The starting design is a 70-residue minibinder modelled against an archaeal ACT domain-containing protein.

Target sequence: MWPSVRKQFSRQIVRADIVKKMIECGIRVADDLRLYVGDVEVDYSAVARAVNVDRRVVKQTVKQIKGNRFLNGLFSNLAPIGSSLVPVASKLGYSAIVIEADPRKSGVIAAVAGVLAKHDLVIRQALADDPDMVPEAKMTLVVEGSLSGKAMEELNDLKLVKSIKILK

Starting design: SDDDDTVKLRFAYEDPDGNERWFTVPVDEDDTFYDAALKILAEALATPGAESYYSIDANGSITVASEPPQ

Computed backbone of the complex, before any changes:
Amino acid sequence: MWPSVRKQFSRQIVRADIVKKMIECGIRVADDLRLYVGDVEVDYSAVARAVNVDRRVVKQTVKQIKGNRFLNGLFSNLAPIGSSLVPVASKLGYSAIVIEADPRKSGVIAAVAGVLAKHDLVIRQALADDPDMVPEAKMTLVVEGSLSGKAMEELNDLKLVKSIKILK
Amino acid sequence: SDDDDTVKLRFAYEDPDGNERWFTVPVDEDDTFYDAALKILAEALATPGAESYYSIDANGSITVASEPPQ
């Protein structure tokens, strides 16, 4: 969705840089215009230093976000990237699957979904790269339980997939 | 999304009473990974009692989870 967000800051290069940093860090904007990473308040000055800009531009950017229905919806609910279940999947009794494929090739997610459905695998978390922004787009799925050897073999046999990696 | 032959993803969530539940998301042949993630997010937001979290990184990568981050 970066192109849709970037479009809202057309010709405002500094504000676009600020917004990019906020997305990278998972900085949400509360209704009172305070900034948070999870429950930890972040000062406007901290954001300004990270981007090397004047804090007044950060304040103006935050107001622009809250004044736009699309941006407000997104930034009110941002969470830190570190909230991924992948690092703790095995301790929770889950499996993490990283799937790399040509982002322009049709049928990839349908083939993956077919294997998941056949083995009654249920998703707890999905991460998908934007194929317009990342040269090697991938999808990461956190599923309940352990992948059987048969399920792993079927995923690896999918001809549309560049690689499958099971993360522990 | 209502055809028995449609390939579907199953996504788990916890309802407000603490019970484990799930919803399904139909997958079309021309869906990308990103399309599927957006469909999961849309269904979670439309499902009464489902809780979900999402984040978008600077490259536009989207994460959808049924549990709050720890």

The binder docks largely by pairing backbones. Arg10 and Ala12 in its first strand hydrogen-bond to target Ile123, while Ile62 and Val64 in its fourth strand pair with target Ala128 and Ala126. Binder Leu9, Phe11, Phe33 and Tyr34 add side-chain packing, and binder Glu20 and Glu67 form salt bridges with target Arg124.

All structures and outcomes here come from computation, with no experimental test behind them. Each mutant is compared with the parent sequence, meaning the best design up to that point. Mutations are always in the binder, and target residues are labelled as such.

## Mutant 1: Asp28Thr

Asp28Thr has a neutral predicted effect and is not kept. This loop position only grazes target Ala110 with either side chain, so its charge seems to matter little. Nearby, binder Asp31 gains a backbone hydrogen bond to target Gly107, while binder Val27 loses its contact with target Ile109.

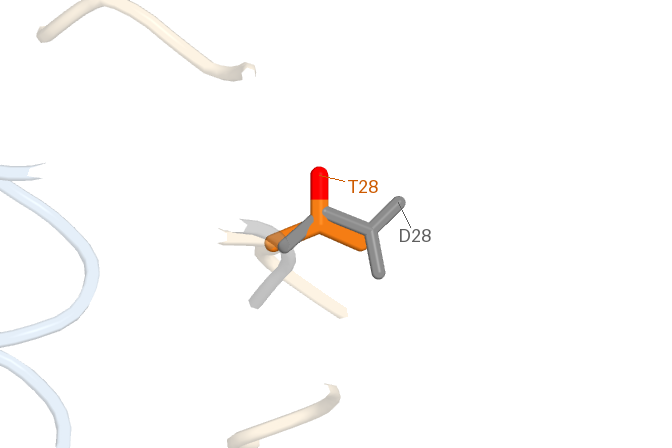
Asp28Thr, with the old side chain in gray and the new in orange; target residues, blue in these close-ups, are too distant to appear here. These views use one predicted model apiece and draw its polar contacts as dashes; a bond that most other predictions lack is treated as absent in the text.

## Mutant 2: Phe11Arg and Tyr34Asn

Combining Phe11Arg with Tyr34Asn gives a far poorer predicted binder. In the parent sequence, first-strand Phe11 lies against target Ile123, Arg124 and Gln125, and helical Tyr34 covers target Ala128 through Pro131. The mutant cannot be placed reliably. Trading both rings for polar groups probably removes useful packing, though their separate costs are unknown.

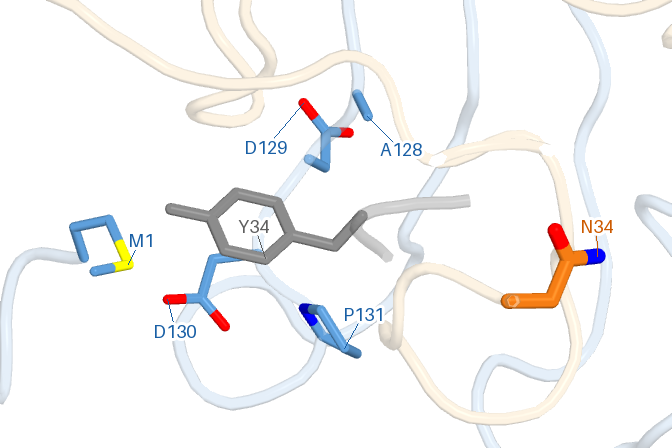
Tyr34Asn laid onto the parent's pose, beside target Met1 and Ala128 through Pro131.

## Mutant 3: Phe11Ile and Tyr54Glu

The predicted effect of Phe11Ile plus Tyr54Glu is negative, and no dependable binding mode emerges. Isoleucine keeps position 11 hydrophobic but may not cover the target strand as a flat ring does. Glutamate puts a charge in the third strand where tyrosine rests on target Leu74 and Asn77. Either could be responsible.

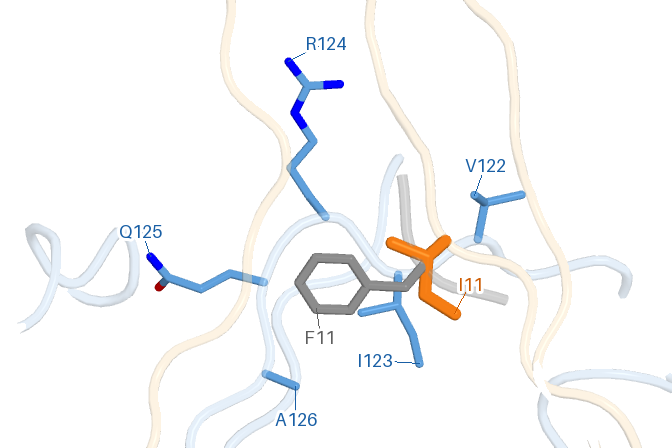
Phe11Ile next to target residues Val122 through Ala126.

## Mutant 4: Ser61Leu and Pro69Arg

With Ser61Leu and Pro69Arg, the design is a poorer predicted binder. Ser61 in the fourth strand hydrogen-bonds to target Asp129, which a leucine side chain cannot do, while Pro69 in the tail only brushes target Ser83. The lost hydrogen bond is a plausible cause, but the mutant's placement is uncertain and neither change is isolated.

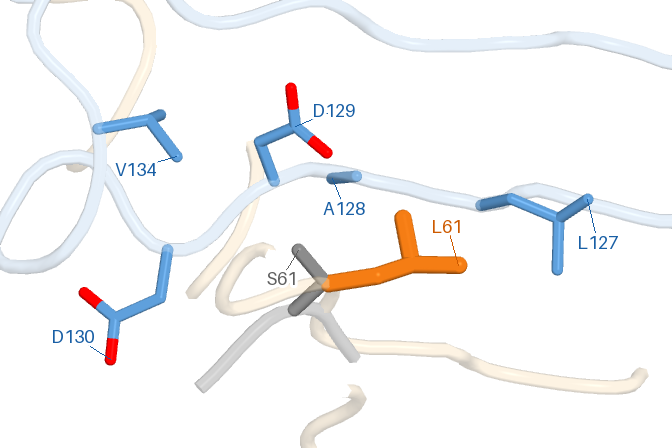
Ser61Leu with target Leu127 through Asp130 and Val134.

## Mutant 5: Asp30Glu

Asp30Glu leaves the prediction essentially unchanged, so the starting design remains the parent sequence. The loop aspartate has a marginal contact with target Ser106, and glutamate finds no lasting partner. Keeping the charge at such a peripheral site apparently disturbs little.

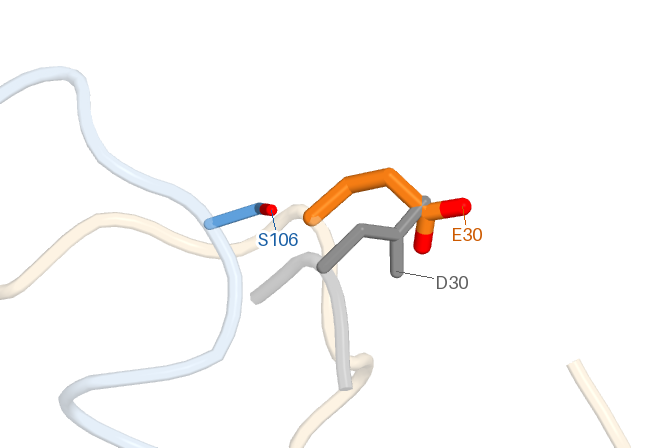
Asp30Glu near target Ser106.

## Mutant 6: Ala58Glu and Ala65Ser

Ala58Glu together with Ala65Ser makes a better predicted binder, which becomes the parent sequence. In the fourth strand, Ser65 keeps alanine's contact with target Gln125 and adds a hydrogen bond to it, a natural pairing of hydroxyl and amide. Loop residue 58 gives up its contact with target Lys20, and binder Glu67 gains one with target Leu85. The serine offers the more obvious explanation, although the gain belongs to the pair.

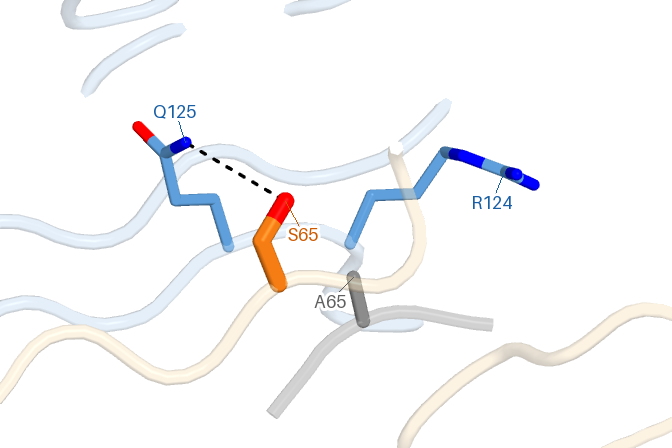
Ala65Ser alongside target Arg124 and Gln125.

## Mutant 7: Tyr54Phe

Tyr54Phe makes no appreciable predicted difference and is not carried forward. In the current parent sequence, Tyr54 touches target Leu74, Asn77 and Leu78 and hydrogen-bonds to the backbone at target Leu74 and Ala79. Phenylalanine holds none of these consistently, while binder Ser66 gains a hydrogen bond to target Arg124. Either the tyrosine's contacts are worth little or that gain offsets them.

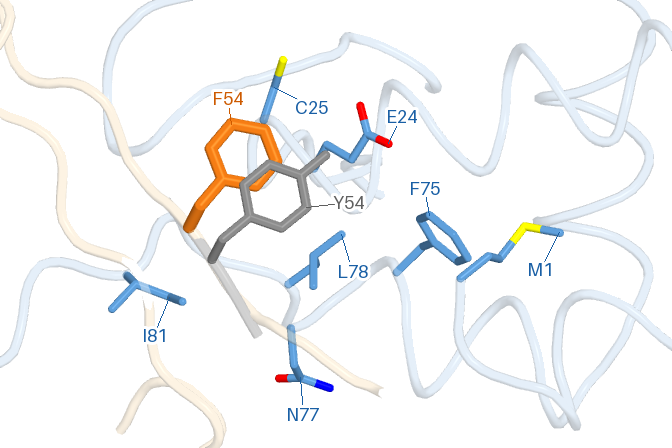
Tyr54Phe among target residues including Phe75, Asn77, Leu78 and Ile81.

## Mutant 8: Leu38Asp and Ile56Leu

Leu38Asp with Ile56Leu has a strongly negative predicted effect. Third-strand Ile56 contacts target Met1 and Ile23 in the parent sequence, whereas helical Leu38 has no regular target partner. The mutant has no well-defined pose. Aspartate is a poor helix former and could unsettle the binder's own fold, but the altered branching at position 56 may also contribute.

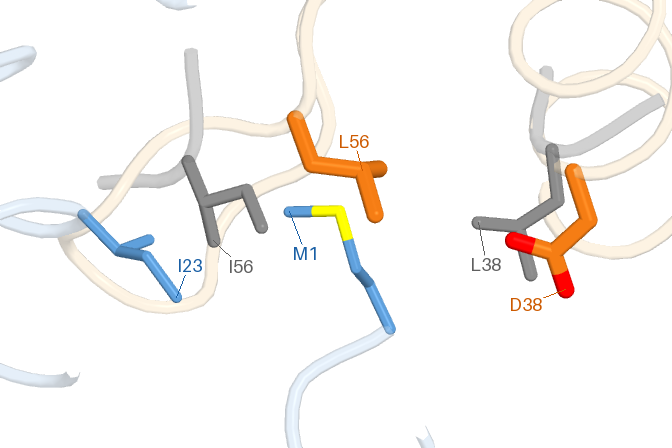
Ile56Leu and Leu38Asp superimposed on the parent's pose, with target Met1 and Ile23.

## Mutant 9: Asp57Leu

Asp57Leu alone yields a much poorer predicted binder. The third-strand aspartate sits against target Ile81, so leucine might look like a closer chemical match, yet the complex is no longer modelled with confidence. That contact does not explain the loss; perhaps the aspartate helps shape the adjoining turn.

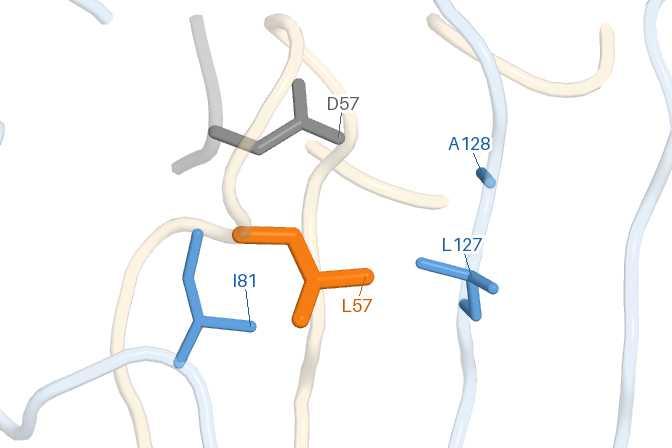
Asp57Leu placed on the parent's pose, near target Ile81, Leu127 and Ala128.

## Mutant 10: Phe33Met

For Phe33Met the predicted effect is positive, and the mutation joins the parent sequence. This helix position reaches into a largely hydrophobic pocket. Methionine retains contact with target Ile99, Val108, Lys138 and Met139 but lets go of target Ala101 and Ile109. A flexible nonpolar chain presumably fits more comfortably than a rigid ring, even while touching less of the target.

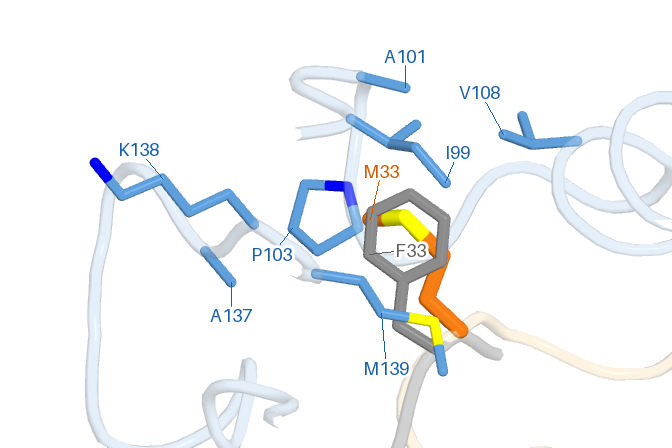
Phe33Met surrounded by target residues including Ile99, Ala101, Val108, Lys138 and Met139.

## Mutant 11: Leu38Trp and Ala50His

The mutant carrying Leu38Trp and Ala50His is a far poorer predicted binder. Leu38 now touches target Trp2 in the parent sequence, and tryptophan loses that contact; loop position 50 stays unengaged either way. Binder Tyr54 also loses its hydrogen bond to target Leu74, and binder Pro69 its contact with target Pro80. These remote losses suggest that added bulk shifts the binder's structure or seating.

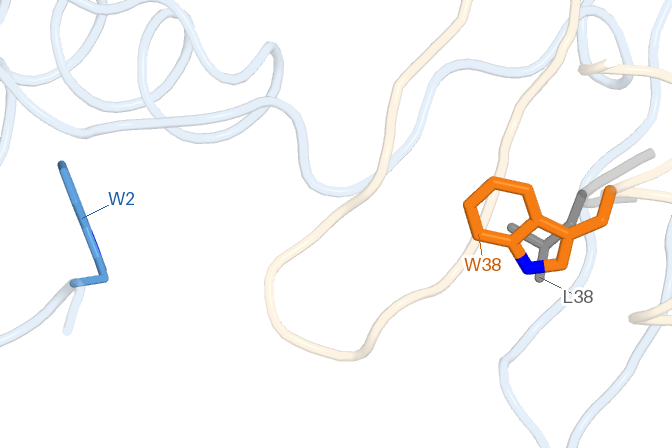
Leu38Trp and target Trp2.

## Mutant 12: Glu20Arg and Val64Ala

Pairing Glu20Arg with Val64Ala is strongly negative in the prediction, leaving no trustworthy pose. Second-strand Glu20 forms a salt bridge with target Arg124 but also lies near target Glu144, so reversing its charge could cut both ways. Val64 pairs with target Ala126 through its backbone. Alanine can do that too, but favors strands less and might loosen the pairing.

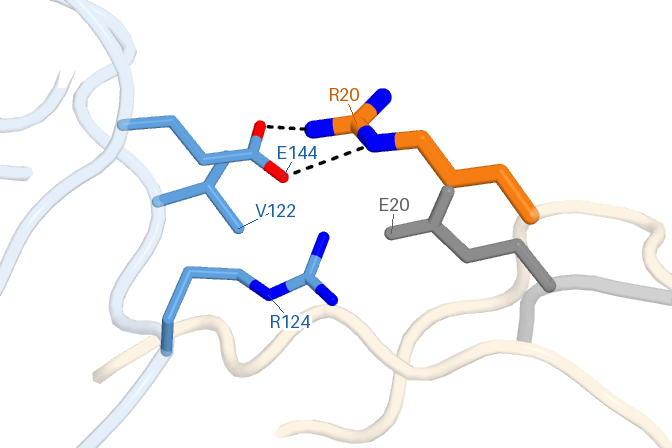
Glu20Arg with target Val122, Arg124 and Glu144.

## Mutant 13: Asp30Ser and Thr32Asp

Two loop mutations, Asp30Ser and Thr32Asp, produce a poorer predicted binder, and it docks differently. Position 30 loses its faint contact with target Ser106. Position 32 leaves target Arg104 and merely skims target Ser146 through Gly149. An aspartate near an arginine might promise a salt bridge, but none appears.

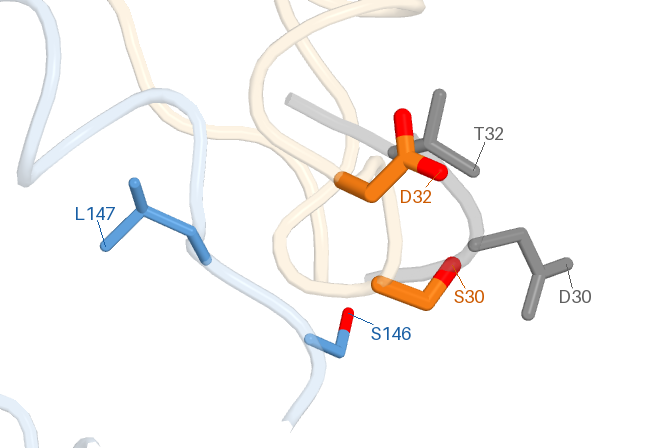
Thr32Asp and Asp30Ser near target Ser146 and Leu147, with the parent laid onto the new pose.

## Mutant 14: Glu20Arg and Ser52Thr

Glu20Arg, this time with Ser52Thr, has a positive predicted effect, and both enter the parent sequence. Arg20 switches partners, forming a salt bridge with target Glu144 while sitting near the like charge of target Arg124. Loop residue 52 loses a slight contact with target Asn77. Elsewhere, binder Glu67 gains contact with target Tyr94, binder Ala12 leaves target Arg124, and binder Tyr54 loses its hydrogen bond to target Leu74.

Neither mutation can claim the gain alone. Since Arg20 is accommodated here, however, Val64Ala becomes the likelier culprit in mutant 12.

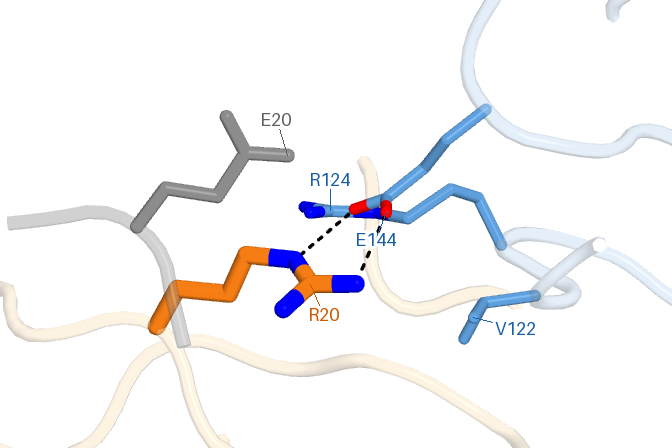
Glu20Arg beside target Arg124, Glu144 and Val122.

## Mutant 15: Leu9Lys and Glu51Asp

Introducing Leu9Lys and Glu51Asp makes a much poorer predicted binder with no settled position on the target. First-strand Leu9 nestles against target Ala113 and Ile123, whereas loop residue Glu51 has no consistent contact. The cost of burying a lysine charge in that nonpolar patch is the likeliest reason, though it is not tested separately.

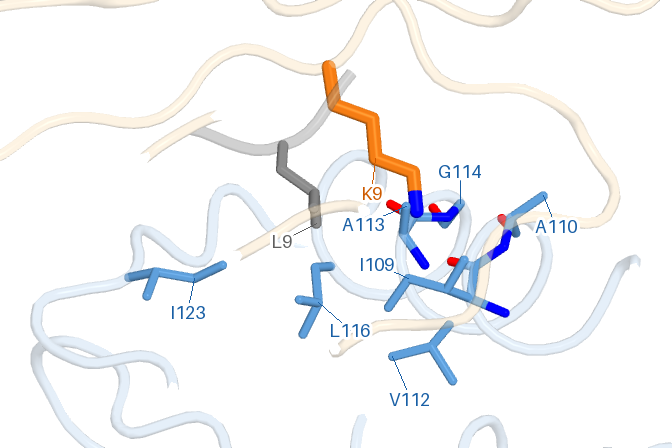
Leu9Lys overlaid on the parent's pose, facing target residues including Ala113, Leu116 and Ile123.

## Mutant 16: Arg20His and Val64Tyr

The predicted effect of Arg20His with Val64Tyr is strongly negative. The binder adopts another pose, in which His20 lacks the salt bridge to target Glu144. Tyr64 abandons target Ala126, instead touching target Asn156 and pairing with the backbone of target Ile164. Both shrinking and enlarging Val64 accompany large losses, which suggests valine suits this strand, although position 20 changes each time.

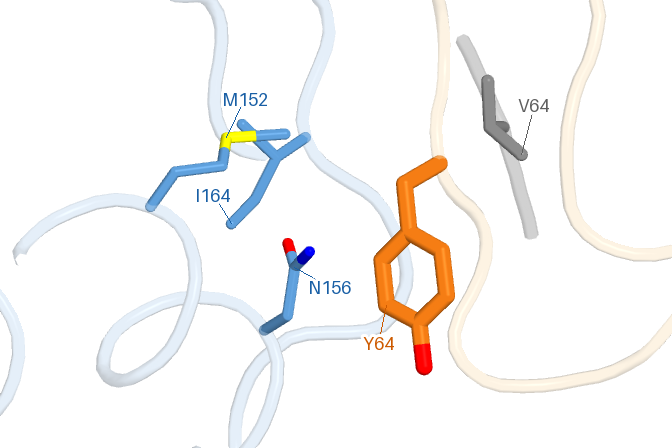
Val64Tyr with target Met152, Asn156 and Ile164, the parent superimposed on the new pose.

## Mutant 17: Asp17Thr and Asp31Arg

Asp17Thr plus Asp31Arg is a far poorer predicted binder, and its docking is unresolved. Both sites are in loops: Asp17 has no stable target partner, and Asp31 only skirts target Ser106, Gly107 and Ile109. Such light contacts do not account for so large a loss.

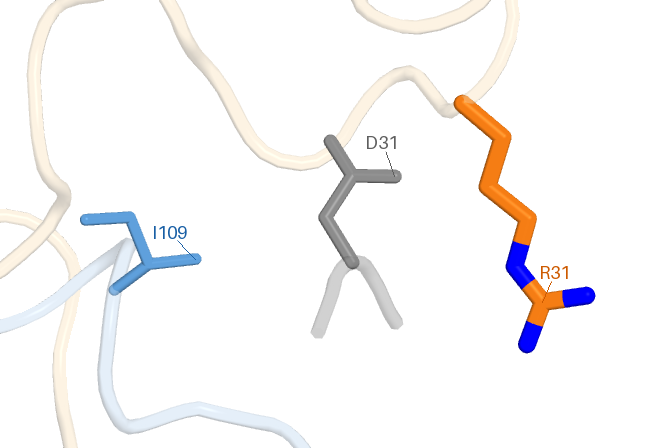
Asp31Arg laid onto the parent's pose, close to target Ile109.

## Mutant 18: Thr52Lys

On its own, Thr52Lys has a large negative predicted effect. Neither side chain engages the target persistently, so the contacts offer no explanation. Lysine's length or charge may be unwelcome in a loop that accommodates serine and threonine.

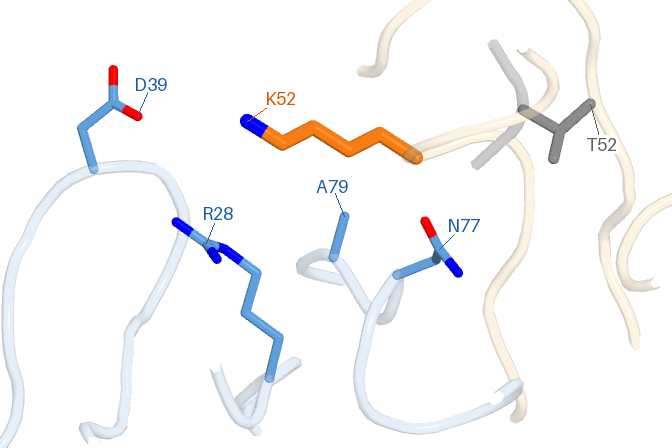
Thr52Lys with target Arg28, Asp39, Asn77 and Ala79, the parent overlaid on the new pose.

## Mutant 19: Gly60Gln

Gly60Gln is about neutral in the prediction and is not adopted. Glycine in the fourth strand hardly reaches target Asp130, whereas glutamine hydrogen-bonds to it and also touches target Met133. Binder Leu45 and Tyr54 gain contacts around target Leu74 and Leu78, while binder Glu67 loses target Tyr94. A busier interface need not mean better predicted binding.

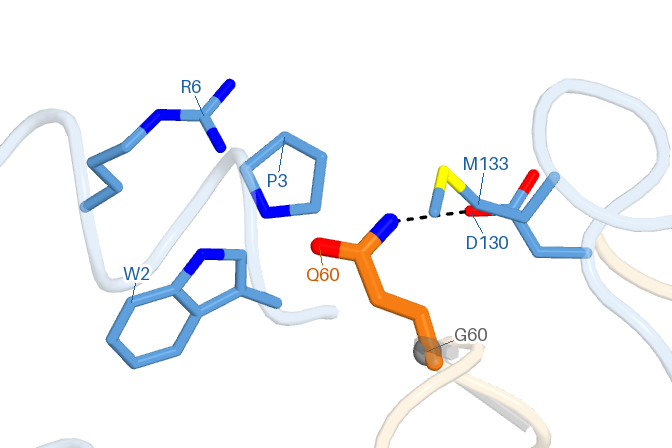
Gly60Gln near target Trp2, Pro3, Arg6, Asp130 and Met133, with the parent placed on the new pose.

## The resulting design and what the target wants

The best design is mutant 14, a far better predicted binder than the start, with a confidently modelled interface. It carries Glu20Arg, Phe33Met, Ser52Thr, Ala58Glu and Ala65Ser.

Final sequence: SDDDDTVKLRFAYEDPDGNRRWFTVPVDEDDTMYDAALKILAEALATPGAETYYSIDENGSITVSSEPPQ

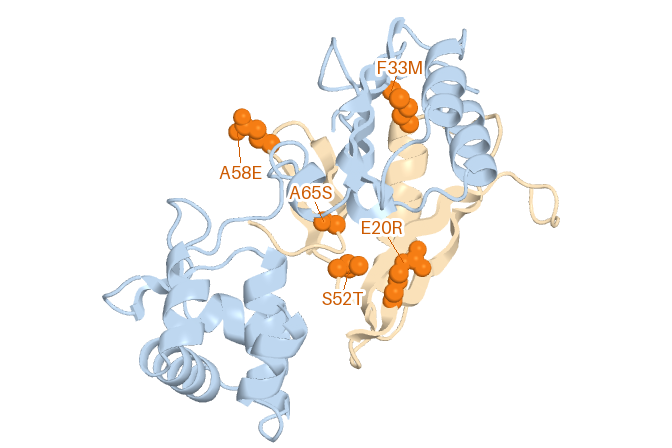
The final complex, with the target in pale blue, the binder in pale orange and side chains that differ from the start as orange spheres.

The predictions favor a binder that pairs its backbone with target Ile123 through Ala128, using binder positions 10, 12, 62, 64 and 66. Around that framework they favor hydrophobic packing. The clearest case is methionine over phenylalanine at position 33, in the pocket lined by target Ile99, Val108 and Met139. Double mutants also argue for keeping aliphatic Leu9, aromatic Phe11 and Tyr34, and strand-forming Val64.

At the polar edges, the favored design has small hydroxyl side chains at positions 61 and 65, facing target Asp129 and Gln125, although the Ser65 hydrogen bond is absent from the final model. Binder Arg10, Arg20 and Glu67 complement target Asp120, Glu144 and Arg124, respectively. None of these polar choices is tested singly.

The predictions disfavor leucine in place of Asp57 and lysine at position 52. With less certainty, they also disfavor charges at positions 9 and 11, aspartate or tryptophan at 38, and rearranging the charges around 31 and 32. Extra contacts from position 60 bring no clear predicted benefit, and a residue that makes little contact with the target should not be assumed free to change.